The starting design is a 65-residue helical minibinder with no reliably predicted seat on its target, a four helix bundle protein from a Planctomycetota bacterium. All structures and outcomes here are computed rather than measured, so real binding may differ.

Target sequence: MTTLDRLEIYHKARATCAEAYVLAGELRDRDLKDQIRRAATSVVLNIAEGRGRGSDADFARCLAIARGSNTELTAQLTVVGDFGLLPRARVAVLISDIDRVGRMISGLIRRLRG

Starting binder sequence: MTKEEKIKEVKKAIKEISKLQDKAEEYKKEHINPYEEDKAMKDFEYISWELKGVLFYLLEELEEE

The predicted pose of the binder on its target:
């Protein structure tokens, strides 16, 4: 097993990415669908990239980028709900999961910085 | 503490936090208006998820050797 496989934040980010990917696929707006999928993928990939680097400082920098993408994803999903593109209750469940991932990332950044 | 003992304690802490998070979710379901939520409950939710992020990372470090 790789160290990435043991990192629960990575697994939770992957789960929310999969949910966002599926939800975005229900959108008729191709640009918005692609933007959501790109932001979701960026969260996962930056956690993985950061874990692969050899220092706490580099990991924290990648995690900050992942957190930014997580916030962008939240904003995009909020637009989806506000515009009535998908049911607001469905979108809210996903936003809650994304927020929890973001909080875990913030905690880890603080730990890595001391 | 041995490495195995540290892993057990970290897993125990994660489990206890998860139990508290479950109880907090139960409390929120009993509230009709979530916008009247307790500031302490909001603070607990923020801190508990941040702490779980740290504990998950510590567990990964311990298991990595």
């Amino acid at each position: 097993m790789t160290t990435l496989d043991r990192l629960e934040i990575y697994h939770k980010a992957r789960a929310t990415c999969a949910e966002a990917y599926v939800l975005a696929g229900e959108l008729r707006d191709r640009d918005l669908k692609d933007q959501i999928r790109r932001a979701a993928t960026s969260v996962v990939l930056n956690i993985a990239e950061g874990r692969g680097r050899g220092s706490d400082a580099d990991f924290a920098r990648c995690l900050a980028i992942a957190r930014g993408s997580n916030t962008e994803l939240t904003a995009q999903l909020t637009v989806v709900g506000d515009f009535g593109l998908l049911p607001r209750a469905r979108v809210a469940v996903l936003i809650s999961d994304i927020d929890r991932v973001g909080r875990m990332i913030s905690g880890l950044i603080r730990r890595l910085r001391g | 503490m041995t490495k195995e003992e540290k892993i057990k304690e970290v897993k125990k802490a994660i489990k206890e936090i998860s139990k508290l998070q479950d109880k907090a979710e139960e409390y929120k379901k009993e509230h009709i208006n979530p916008y009247e939520e307790d500031k302490a409950m909001k603070d607990f939710e923020y801190i508990s998820w941040e702490l779980k992020g740290v504990l998950f990372y510590l567990l990964e470090e311990l298991e990595e050797e």

Each candidate makes a swap in the binder and is compared with the reference, the best design so far.

Is Y57N, which replaces a second-helix tyrosine with no assignable contacts, an upgrade? No, it is a predicted downgrade. The binder's placement stays uncertain, so contacts cannot explain the cost of losing the ring.

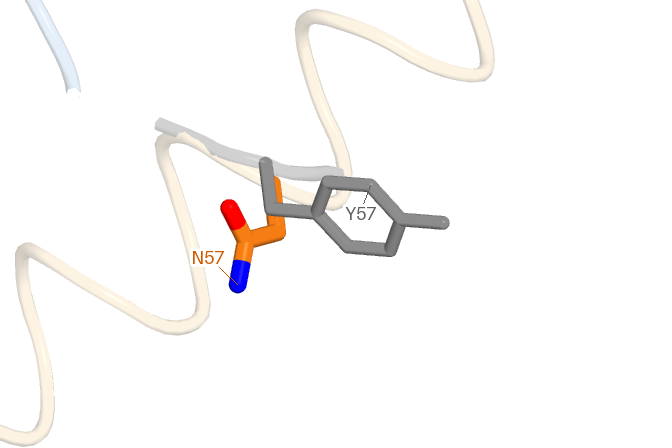
Y57N, with the old binder laid onto the new pose, shows the old side chain in gray and the new in orange, with no target residue (blue in other close-ups) near enough to draw. These views use one predicted model apiece and draw its polar contacts as dashes; the text goes by what most predictions agree on, which may be fewer bonds.

Does V54E, which puts a charge in place of a small hydrophobic side chain with no known partner, make this binder stickier? No, it is predicted to be less sticky. Again there is no dependable pose to supply a reason.

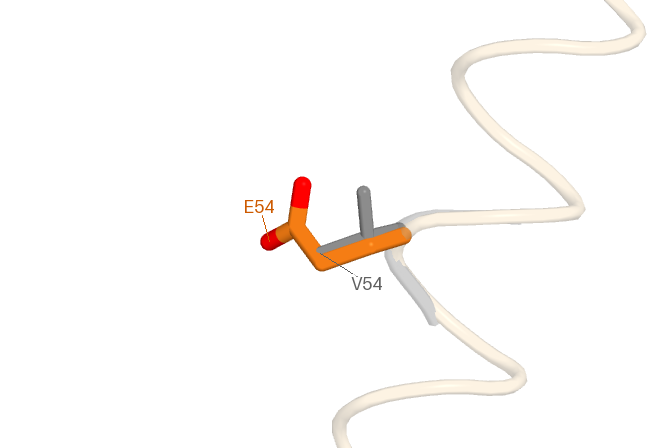
V54E, with the old binder laid onto the new pose and no target residue close enough to draw.

The binder's Glu60 also has no established contacts, so what is the verdict on E60Q: tighter, looser or the same? Looser, by prediction. Turning the acid into an amide leaves the placement unresolved, and the starting design remains the reference.

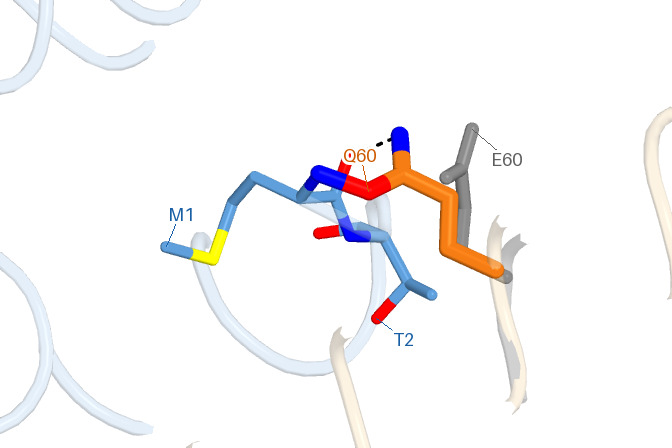
E60Q near target Met1 and Thr2, with the old binder laid onto the new pose.

E64S replaces a glutamate near the binder's C-terminus whose partners are unknown. Would dropping it from the panel mean missing a better binder? Yes, it is predicted to bind better, and it becomes the reference. The binder now has a credible pose, with Ser64 hydrogen bonding to target Arg6. A small polar group may fit this spot better, though that bond alone hardly explains why the whole binder settles.

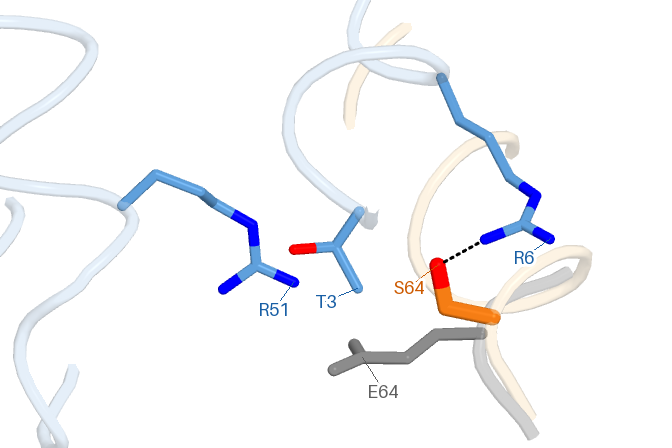
E64S beside target Thr3, Arg6 and Arg51.

In this reference, the binder's Tyr46 rests against target Arg103. Is Y46W an upgrade? No, it is a computed downgrade, and the pose becomes uncertain. The larger indole may be hard to accommodate beside the arginine.

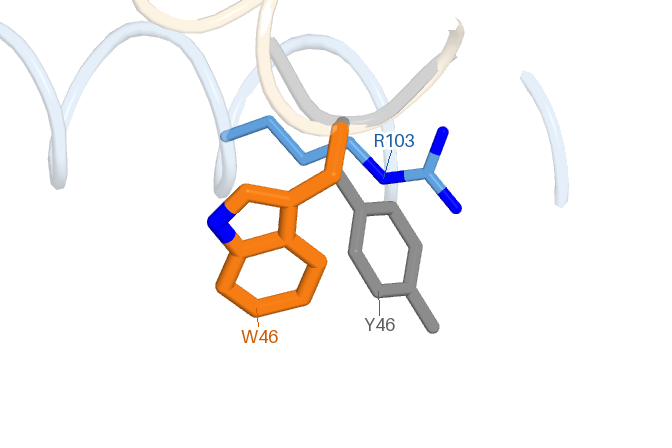
Y46W beside target Arg103.

The binder's Glu60 lies against target Thr3, Arg6 and Leu7 and forms a salt bridge with Arg51. Does E60I make the binder stickier? No, it is expected to be far less sticky. No reliable pose remains, plausibly because isoleucine offers the target arginine no polar partner.

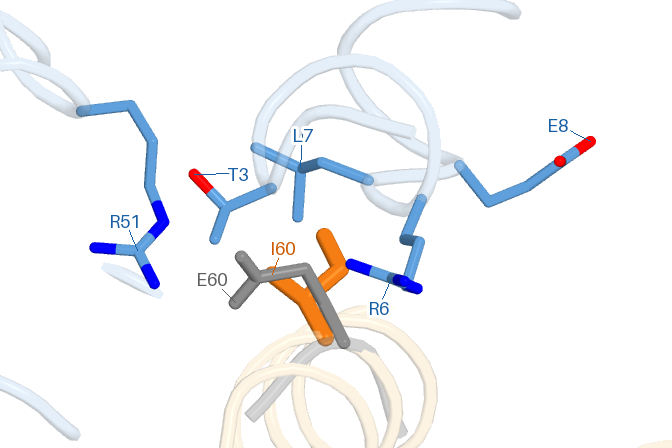
E60I laid onto the earlier pose, among target Thr3, Arg6, Leu7, Glu8 and Arg51.

Is binding tighter, looser or the same with E61Y, which replaces a glutamate paired with target Arg111? Much looser, in the prediction. The binder loses its defined placement, which suggests that a bulky neutral ring cannot stand in for the salt bridge.

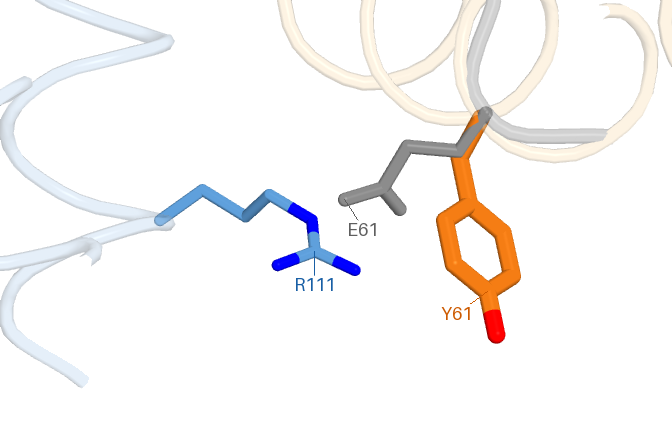
E61Y laid onto the earlier pose, beside target Arg111.

The binder's Phe56 nestles against target Glu8, Lys12 and Met104. Would skipping F56M mean missing a better binder? No, predicted binding declines sharply, and the pose is no longer trustworthy. Methionine is hydrophobic too, but its flexible chain probably cannot replace the ring's broad, rigid face.

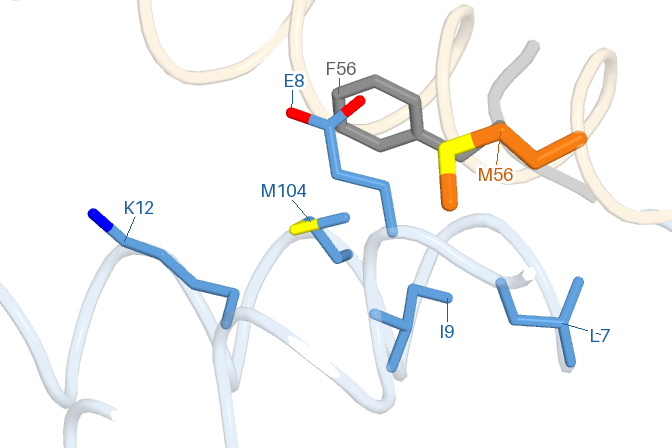
F56M among target Leu7, Glu8, Ile9, Lys12 and Met104.

Is E60Q an upgrade now that the reference carries Ser64 and its Glu60 touches target Thr3, Arg6 and Leu7 while pairing with Arg51? No, it is a large predicted downgrade, with no settled pose. Glutamine keeps nearly the same shape, so charge seems to matter for a side chain of this length.

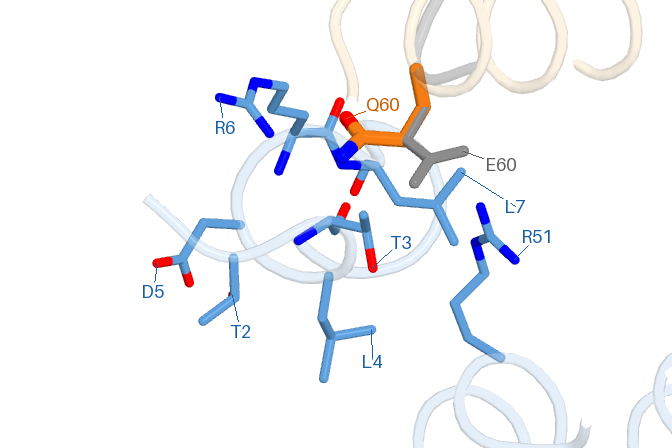
E60Q laid onto the earlier pose, beside target Thr2 through Leu7 and Arg51.

Does F56A, which removes the ring lying against target Glu8, Lys12 and Met104, make the binder stickier? No, it is modelled as much less sticky and cannot be placed with confidence. A methyl group presumably leaves the ring's space unfilled, and together with F56M this points to a need for aromatic bulk.

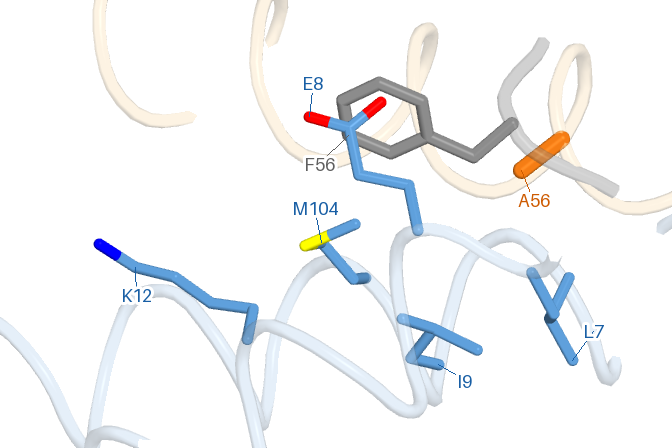
F56A among target Leu7, Glu8, Ile9, Lys12 and Met104.

The binder's Glu50 contacts target Arg103 and Gly107 and makes a salt bridge with Arg110. Does E50L give tighter, looser or the same binding? Far looser, as computed, with the pose in doubt. Leucine could still supply packing, so the missing charge pair is the likely cause.

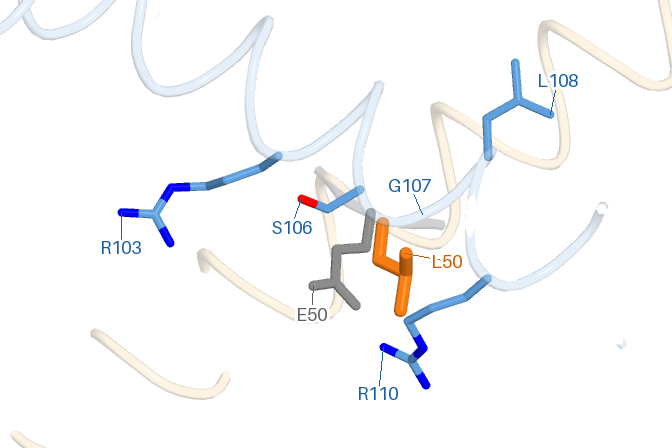
E50L laid onto the earlier pose, near target Arg103, Gly107 and Arg110.

The binder's Trp49 lies across target Arg100, Arg103 and Met104. Would leaving out W49Y mean missing a better binder? Yes, predicted binding improves, and W49Y+E64S becomes the reference. Tyr49 keeps the contacts with target Arg100 and Met104 but not Arg103. The smaller ring may fit more comfortably, though the contacts alone do not explain the gain.

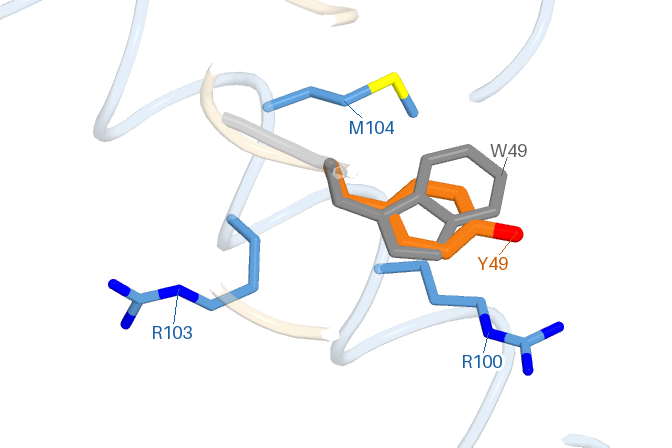
W49Y against target Arg100, Arg103 and Met104.

Is E45Y, which replaces a glutamate salt-bridged to target Arg100, an upgrade? No, the prediction is a steep downgrade without a dependable pose. Tyrosine can stack against arginine, but here that seems a poor substitute for an opposite charge.

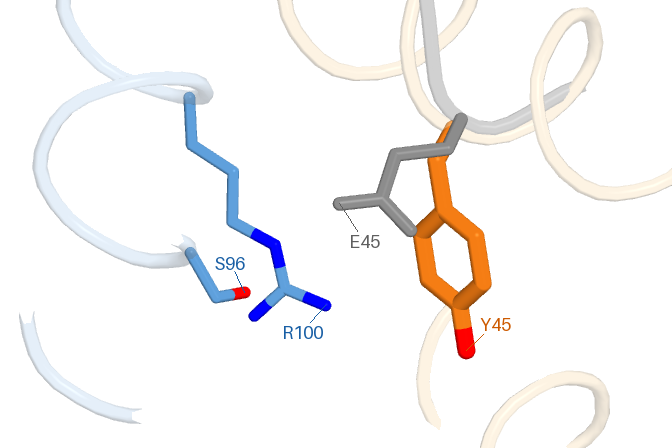
E45Y laid onto the earlier pose, near target Ser96 and Arg100.

In the current reference, the binder's Ser64 only grazes target Thr3 and Arg6. Does S64K make the binder stickier? No, it is predicted to be less sticky. Lys64 leans on target Thr3 but brings its positive charge close to Arg51, and repulsion probably outweighs the added packing.

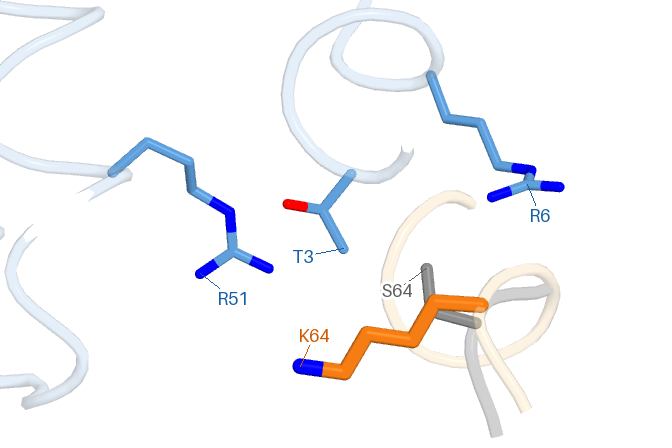
S64K beside target Thr3, Arg6 and Arg51.

What is the verdict on Y46T, which replaces the ring resting on target Arg103: tighter, looser or the same? Tighter, by prediction, making Y46T+W49Y+E64S the reference. Thr46 hydrogen bonds to target Arg103, and the binder's Tyr49 now touches that arginine too, while its Phe56 loses a contact with target Ile9. Since tryptophan fares worse here, a small polar side chain may give the arginine both room and a partner.

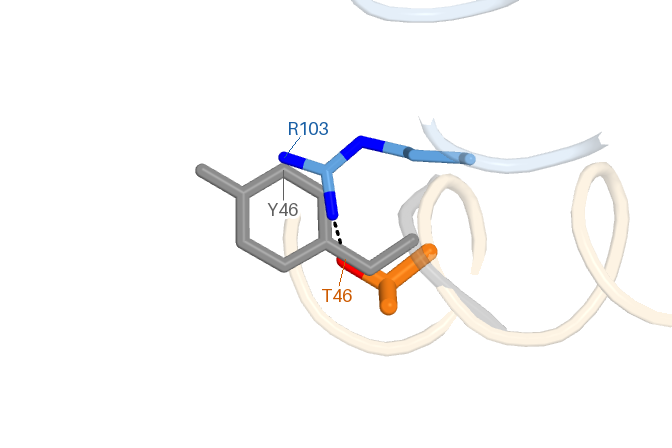
Y46T beside target Arg103.

The binder's Glu50 still meets target Arg103 and Gly107 and pairs with Arg110. Would dropping E50V mean missing a better binder? No, expected binding falls steeply, and the placement becomes unreliable. Valine fares like leucine, strengthening the inference that this position needs its acid.

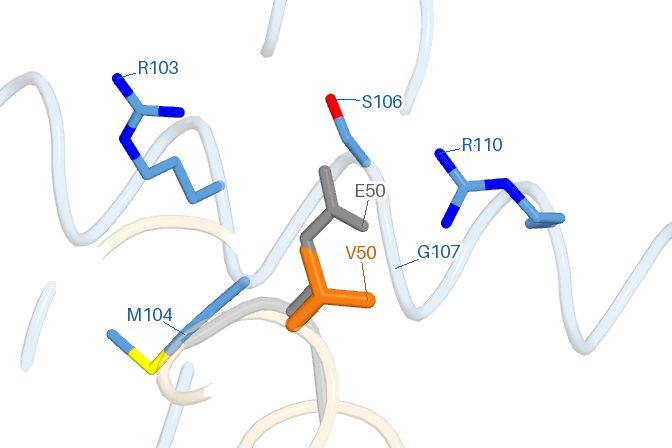
E50V laid onto the earlier pose, near target Arg103, Met104, Gly107 and Arg110.

Is E60N, which replaces the glutamate touching target Thr3, Arg6 and Leu7 and bridging to Arg51, an upgrade? Yes, it is a predicted upgrade and is carried forward. Asn60 hydrogen bonds to target Arg51 and the backbone of Thr3 while staying against Leu7. The binder's Glu61 gains a salt bridge to target Arg51, and its Ser64 now packs against and hydrogen bonds to target Thr3. Glutamine also removes the charge yet fares worse, so the shorter amide probably has the geometry for this network, with the neighbouring acid taking over the charge pair.

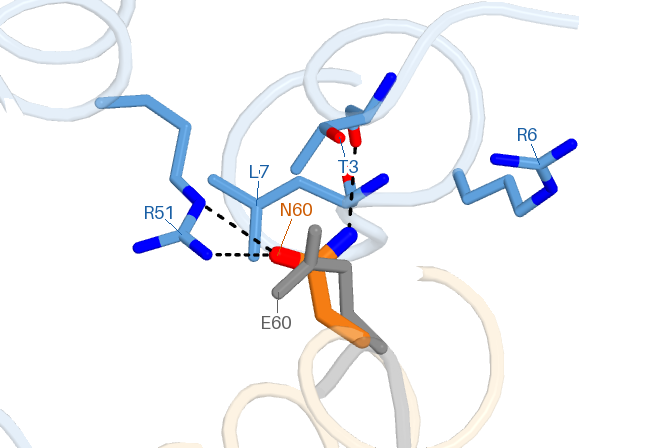
E60N among target Thr3, Arg6, Leu7 and Arg51.

The best design overall is Y46T+W49Y+E60N+E64S, which has a confidently modelled interface and is predicted to bind far better than the start.

Final binder sequence: MTKEEKIKEVKKAIKEISKLQDKAEEYKKEHINPYEEDKAMKDFETISYELKGVLFYLLNELESE

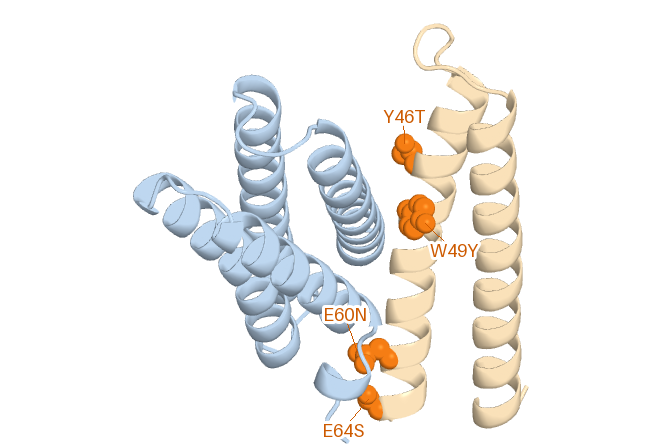
The whole final complex, with the target in pale blue, the binder in pale orange and the side chains that differ from the start as orange spheres.

Against this arginine-rich surface, the predictions favor a second helix that carries well-placed acids around an aromatic centre. The binder's Glu45 pairs with target Arg100 and Arg103, its Glu50 with Arg110 and its Glu61 with Arg51, while Glu25 on its first helix also reaches Arg100. In the centre, they favor phenylalanine at binder position 56, against target Glu8, Lys12 and Met104, and tyrosine over tryptophan at 49. The binder's Val54 covers target Gly107 and Arg111, and its Tyr57 meets target Phe59, Leu108 and Leu112 while hydrogen bonding to Asp56. Both look worth keeping, although their swaps come before any reliable pose.

Elsewhere on the binder, the predictions favor short polar side chains: threonine at 46, asparagine at 60 and serine at 64. They disfavor hydrophobic or aromatic replacements for the acids at 45, 50 and 61, loss of the ring at 56, extra bulk at 46, isoleucine or glutamine at 60, and a positive charge at 64 beside target Arg51.